# Recognizing an acidic, helical surface with an antibody Fv

The site on this DUF1127 domain-containing protein from Rhodobacterales mixes acidic side chains with small hydrophobic patches, spread over helices and loops. A binder must cover the nonpolar groups without stranding the charged ones, which give up water as the surfaces meet.

Target sequence: MAYYNDVAQRSDLVERILGTAARLFEAAAERRAQQRIYRTTLTELNALSNRELADLGLHRSELKRVAWESAQDVAA

Starting Fv: VH: QVQLVQSGAEVKETGESLNISCKVSGNGVLQSFISWVRQMPGNGLEWMGRILLLFSGKNYRPSFQGHVTISADKSTSTAYLQWRSLKASDTAMYYCARSDLERILRNGGGKLFDIWGQGTMVTVSS VL: EIVMTQSPLTLPVTPGAPASISCRSSQSLLDSNGKNLLDWYLQKPGQSPQLLIYLASNRASGVPDRFSGSGSGTDFTLKISRVEAEDVGVYYCMQSLELDDFGQGTRLEIK

Here is the predicted structure of the unmutated complex.
């Protein structure tokens, strides 16, 4: 009969659910951190003049991409 | 700890092509600008140009534009300095130097070179 | 175009004595945030350059406190309070307001 197996399955299932919830929470926190870095970097880049950007070899049309890739790199 | 490791010394003849490299190692290094700096024998430092590793955005000193090409490989975190046709006057020590994008932004655009490669000696004989 | 001029070009110094190196720019190096985009580098014999001072007055990590930078606008000074044998080399100022330009260098020698 599976009585004690049923109790063990419930405990194992609860552990798997909690483990999955923890991983999802950590992933969400990581995405929030990346978004914070992205927005900060983009704000700082946009505060530079077109001349200052050109001096870095950048154009204003590229700044969202640069900020996004920078945020991905910091997370790595 | 970020490090810049350059390719080895080169002995070439006038008219040959050359590609020298600067590998950036460490964590979070793609937000690095890599500048190339020339030092001709017995002379001072000359800034040649820079590239952002993560995006390939680049800028040249006008006197070097068209003579050299600066490029990068994002997947290997490596910057390159390339000549299609070397001249004897290209005989020099070539350094790569790193500027961190985040630090540039915090410092209002200051492009300080906090880390330097060991240098690549290029000798071009005619 | 920003011209960077260093003086002196050669600086012989007695060990333990102070040293002072001047760097002048043809245009103000103040950026829109009020920061002076002027850095100092040392190239010791046979070595790569190394950062000493950034933004006119800030010492880079690991640089001894006998090194100090000052100045604003177009006139900048690097001072060494007590020169040591390890300080021998060529000192460069660099502006980073418009592209990057080095001064011609100041060779510090022990006499």

All structures and outcomes here come from computational prediction, not experiment. Residues are numbered sequentially along each chain, without an antibody numbering scheme. Each design is compared with its parent, the best design up to that point.

## 1. Heavy-chain Arg50 to Ser and Leu105 to Gln

Arg50, in CDR-H2, hydrogen-bonds to the backbone of target Asp55, and Leu105, in CDR-H3, rests against target Glu44 and Leu45. The modelled interface deteriorates. No reliable pose emerges, and either the shorter side chain at 50 or the added polarity at 105 could be responsible.

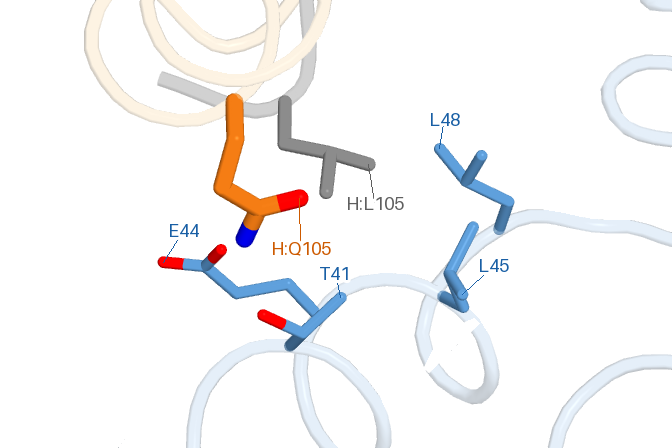
Heavy-chain Leu105 (gray) to Gln (orange), overlaid on the parent's pose, with target Thr41, Glu44, Leu45 and Leu48 (blue). The close-ups each come from a single predicted structure, whose polar contacts are dashed; the text goes by what most predictions agree on, which may be fewer bonds.

## 2. Heavy-chain Arg50 to Trp and Lys111 to Arg

Both original residues engage target Asp55: Arg50 through its backbone, and Lys111 of CDR-H3 through a salt bridge. Lys111 also touches target Leu56. By the model, this design is less likely to bind. Its placement is uncertain, though Trp removes a positive charge and both replacements may crowd the site.

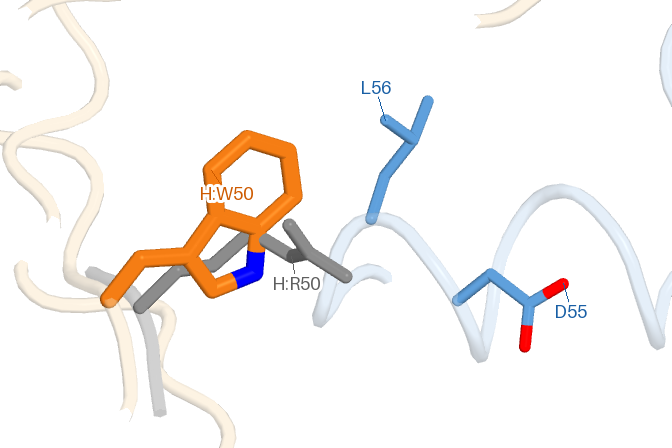
Heavy-chain Arg50 to Trp, with target Asp55 and Leu56.

## 3. Heavy-chain Gly28 to Asn and Lys58 to Arg

Gly28, in CDR-H1, grazes target Asp73, while Lys58, in CDR-H2, grazes target Gly57. The predicted outcome is essentially unchanged, and the parent stays. The pose is too uncertain to interpret, but both positions appear peripheral.

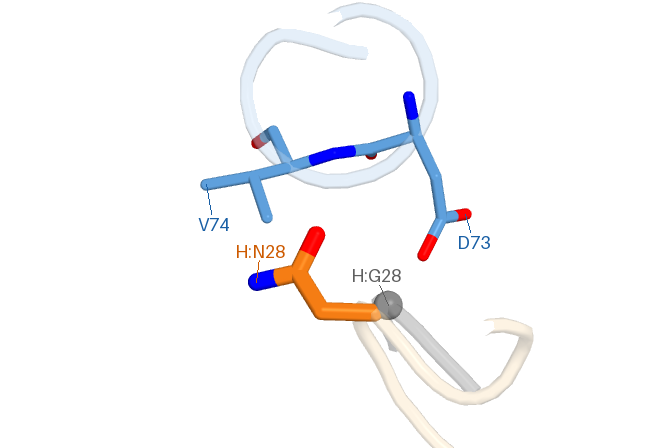
Heavy-chain Gly28 to Asn, with target Asp73 and Val74.

## 4. Heavy-chain Phe55 to Asp and Lys111 to Thr

Phe55, in CDR-H2, lies against target Glu62, Arg65 and Val66, and Lys111 pairs with target Asp55. The modelled interface deteriorates, with no dependable pose. Asp might repel Glu62, and Thr cannot form the salt bridge, but these effects cannot be separated.

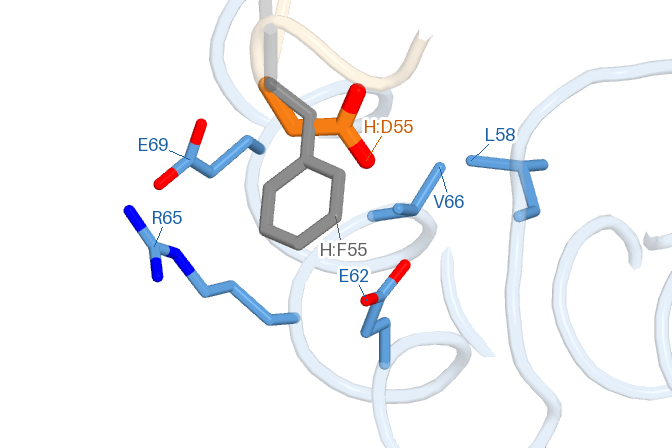
Heavy-chain Phe55 to Asp, overlaid on the parent's pose, with target Leu58, Glu62, Arg65, Val66 and Glu69.

## 5. Heavy-chain Lys58 to Thr

Lys58 makes only glancing contact with target Gly57. The design is about as likely to bind as its parent, by the model, and is not kept. Thr makes the same faint contact, suggesting that neither length nor charge matters much here.

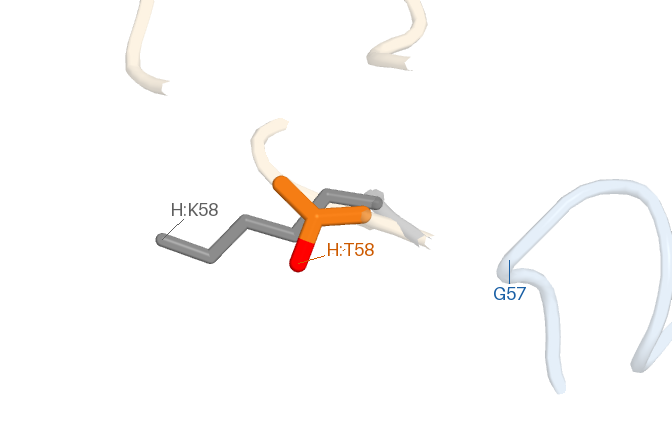
Heavy-chain Lys58 to Thr, with target Gly57.

## 6. Heavy-chain Leu105 to Arg

Leu105 covers target Glu44 and Leu45. Binding becomes less likely, by the model. The new side chain cannot be placed with confidence. Although Glu44 offers an opposite charge, this spot probably favors nonpolar contact with Leu45, a reading that also fits Gln in design 1.

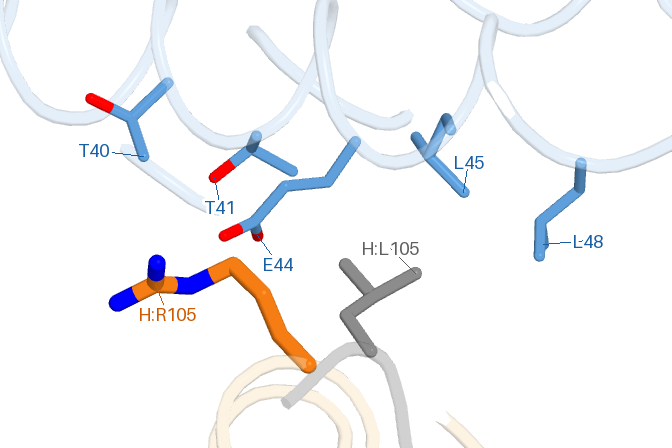
Heavy-chain Leu105 to Arg, overlaid on the parent's pose, with target Thr40, Thr41, Glu44, Leu45 and Leu48.

## 7. Heavy-chain Phe55 to Asn

The Phe55 ring sits against target Glu62, Arg65 and Val66. The modelled interface improves greatly, and this design becomes the parent. Asn hydrogen-bonds to Glu62. A small, neutral donor probably suits that carboxylate better than an aromatic ring does. Asp, tried in design 4, is similar in size but lacks the donor and carries a like charge.

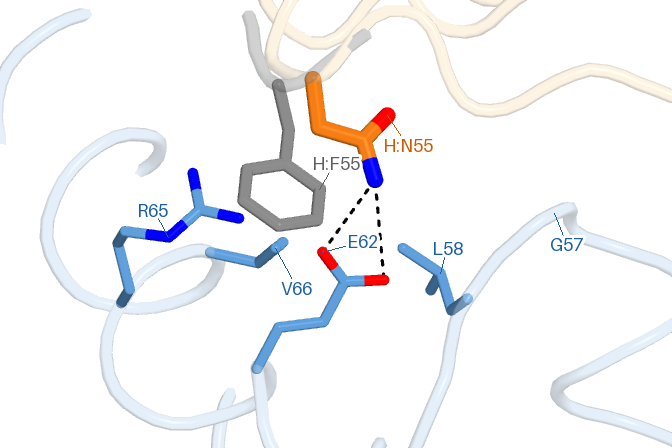
Heavy-chain Phe55 to Asn, with target Gly57, Leu58, Glu62, Arg65 and Val66.

## 8. Heavy-chain Leu54 to Ile

Leu54, in CDR-H2, nestles against target Val66, Glu69 and Ser70. The modelled interface holds steady, so Leu stays. Ile reaches the same residues, and heavy-chain Leu52 gains contact with target Leu58. The patch seems indifferent to where the side chain branches.

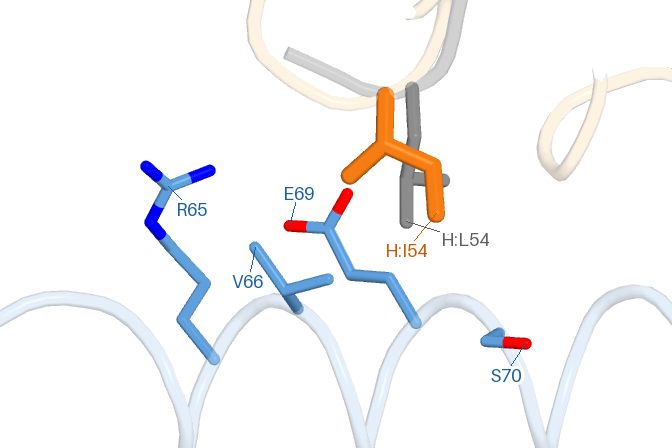
Heavy-chain Leu54 to Ile, with target Arg65, Val66, Glu69 and Ser70.

## 9. Heavy-chain Leu30 to Asp and Arg106 to Lys

Leu30, in CDR-H1, touches target Asp73 and hydrogen-bonds to it through the backbone. Arg106, in CDR-H3, only brushes target Glu44. The design is far less likely to bind, by the model, and has no trustworthy pose. Repulsion between the new Asp and Asp73 is plausible, although the Lys may contribute.

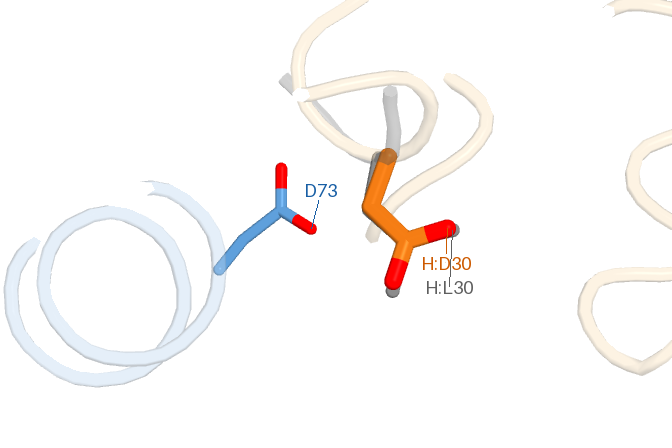
Heavy-chain Leu30 to Asp, with target Asp73.

## 10. Heavy-chain Glu102 to Arg

Glu102, in CDR-H3, has no consistent contact with the target. The modelled interface improves, and the mutation joins Asn55 in the parent. Arg lies against target Ile37 and hydrogen-bonds to both the side chain and backbone of target Ser70, while heavy-chain Leu30 loses its packing against target Asp73. The reach and hydrogen-bond donors of Arg probably outweigh that loss.

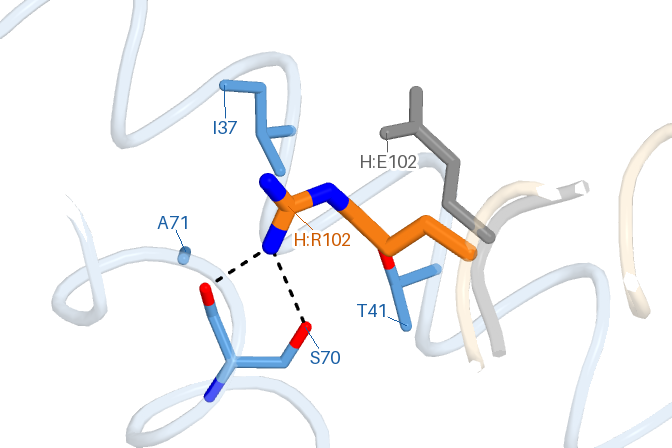
Heavy-chain Glu102 to Arg, with target Ile37, Thr41, Ser70 and Ala71.

## 11. Heavy-chain Arg50 to Glu

In this parent, Arg50 forms a salt bridge with target Asp55 as well as the bond to its backbone. The modelled interface deteriorates sharply, leaving no credible pose. Glu can replace neither interaction and probably repels Asp55. Together with designs 1 and 2, this suggests that the position needs a long, positive donor.

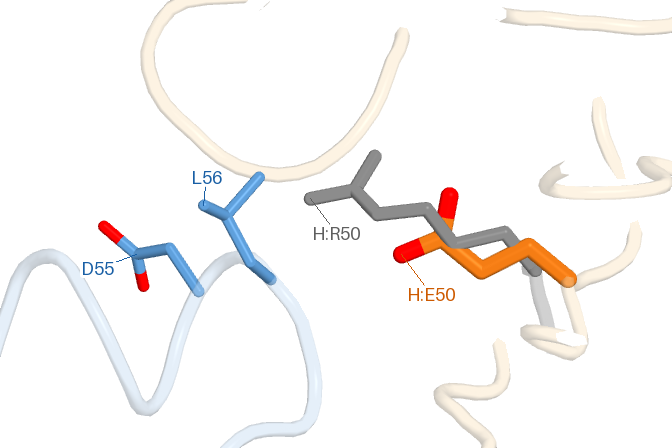
Heavy-chain Arg50 to Glu, with target Asp55 and Leu56.

## 12. Heavy-chain Leu54 to Ile, with Arg102 present

Leu54 now touches target Glu69 and Ser70. The predicted likelihood of binding hardly moves, and the parent is retained. Ile adds contact with target Val66, and heavy-chain Asn55 settles against target Glu62, but heavy-chain Lys74 comes near the like charge of target Arg65. These small changes may cancel.

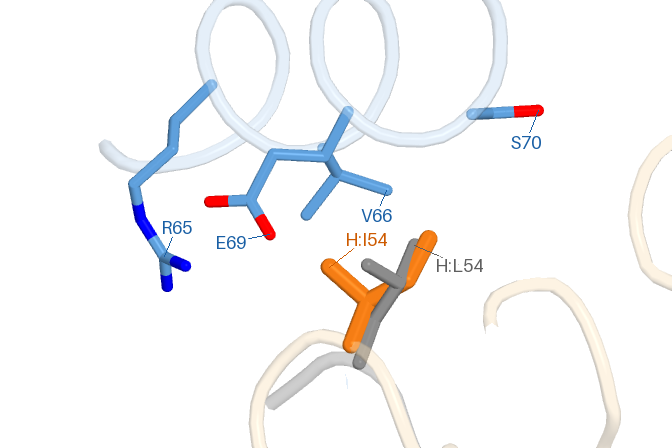
Heavy-chain Leu54 to Ile, with target Arg65, Val66, Glu69 and Ser70.

## 13. Heavy-chain Arg102 to Asp

Arg102 spans target Ile37 and Ser70. By the model, the mutant is less likely to bind. Asp merely skims target Thr41, Ser70 and Val74. Heavy-chain Leu30 regains its packing against target Asp73, but heavy-chain Gln31 loses a backbone hydrogen bond to that residue. Like the original Glu, Asp seems to lack the length and donors needed here.

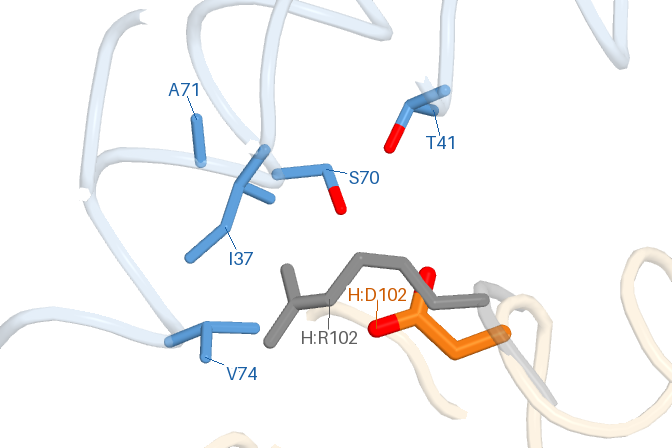
Heavy-chain Arg102 to Asp, with target Ile37, Thr41, Ser70, Ala71 and Val74.

## 14. Heavy-chain Leu30 to Gly and Gly57 to Ile

Leu30 makes a backbone hydrogen bond to target Asp73, and heavy-chain Gly57, in CDR-H2, lightly touches the target's own Gly57. The modelled interface deteriorates severely, and the pose is unresolved. Adding a glycine could loosen one loop and removing one could strain the other, so the cause remains open.

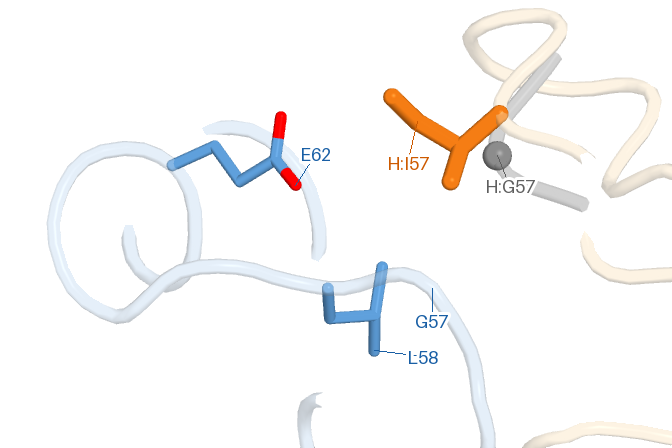
Heavy-chain Gly57 to Ile, with target Gly57, Leu58 and Glu62.

## 15. Heavy-chain Leu54 to Met

Leu54 rests on target Glu69 and Ser70. The modelled interface is about level with the parent's, and Met is not adopted. It keeps those contacts and adds target Val66, as Ile does, suggesting that similarly sized nonpolar residues are interchangeable here.

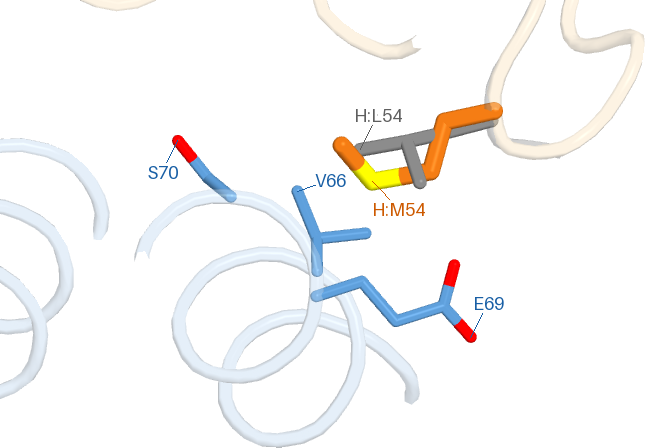
Heavy-chain Leu54 to Met, with target Val66, Glu69 and Ser70.

## 16. Heavy-chain Phe33 to Leu and light-chain Asp31 to His

Phe33, in CDR-H1, contacts target Leu56, while Asp31, in CDR-L1, has no lasting target contact. This design is more likely to bind, by the model, and both mutations are kept. Leu33 preserves the Leu56 contact, and His31 hydrogen-bonds to target Glu52.

Heavy-chain Asn27, Leu30 and Leu52 gain packing against target Ala75, Asp73 and Leu58, respectively, while heavy-chain Asn59 loses hydrogen bonds to the target backbone at Ala54 and Gly57. A donor near Glu52 may help, as may a smaller residue beside Leu56, but neither mutation is tested alone.

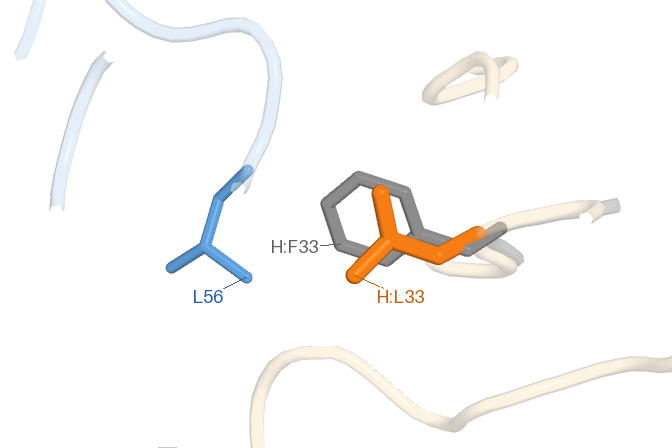
Heavy-chain Phe33 to Leu, with target Leu56.

## The resulting Fv

Design 16 is the best overall. It carries heavy-chain Phe33 to Leu, Phe55 to Asn and Glu102 to Arg, plus light-chain Asp31 to His. By the model it is far more likely to bind than the starting Fv, although confidence in its interface is only moderate.

Final sequence: VH: QVQLVQSGAEVKETGESLNISCKVSGNGVLQSLISWVRQMPGNGLEWMGRILLLNSGKNYRPSFQGHVTISADKSTSTAYLQWRSLKASDTAMYYCARSDLRRILRNGGGKLFDIWGQGTMVTVSS VL: EIVMTQSPLTLPVTPGAPASISCRSSQSLLHSNGKNLLDWYLQKPGQSPQLLIYLASNRASGVPDRFSGSGSGTDFTLKISRVEAEDVGVYYCMQSLELDDFGQGTRLEIK

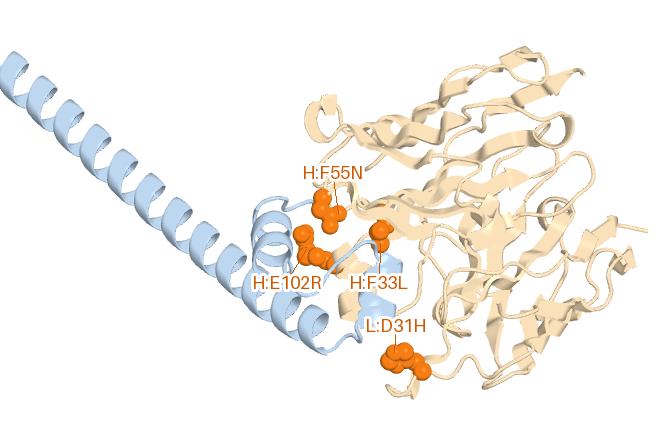
The whole final complex, with the target pale blue, the binder pale orange and side chains that differ from the start as orange spheres.

## What this target asks of a binder

The predictions favor donors and positive charges aimed at specific target groups. On the heavy chain, the clearest cases are Arg50 at target Asp55, a small neutral Asn55 at target Glu62, and a long Arg102 reaching target Ile37 and Ser70.

Other polar contacts in the final model are not tested individually. Heavy-chain Lys111, Arg106 and Lys74 pair with target Asp55, Glu44 and Glu69, respectively, and heavy-chain Leu30 and Gln31 hold target Asp73. Light-chain His31 and Glu98 meet target Glu52 and Arg51.

Between these contacts, the predictions favor nonpolar heavy-chain residues: Leu105 against target Leu45, Leu33 or possibly Phe against target Leu56, and Leu, Ile or Met at 54 beside target Val66. Heavy-chain position 58 appears tolerant.

They disfavor acidic residues at heavy-chain 50 and 102 and, less certainly, at 30 and 55. They also disfavor trading heavy-chain Leu105 for Arg, so a nearby target carboxylate is not reason enough to add a positive charge.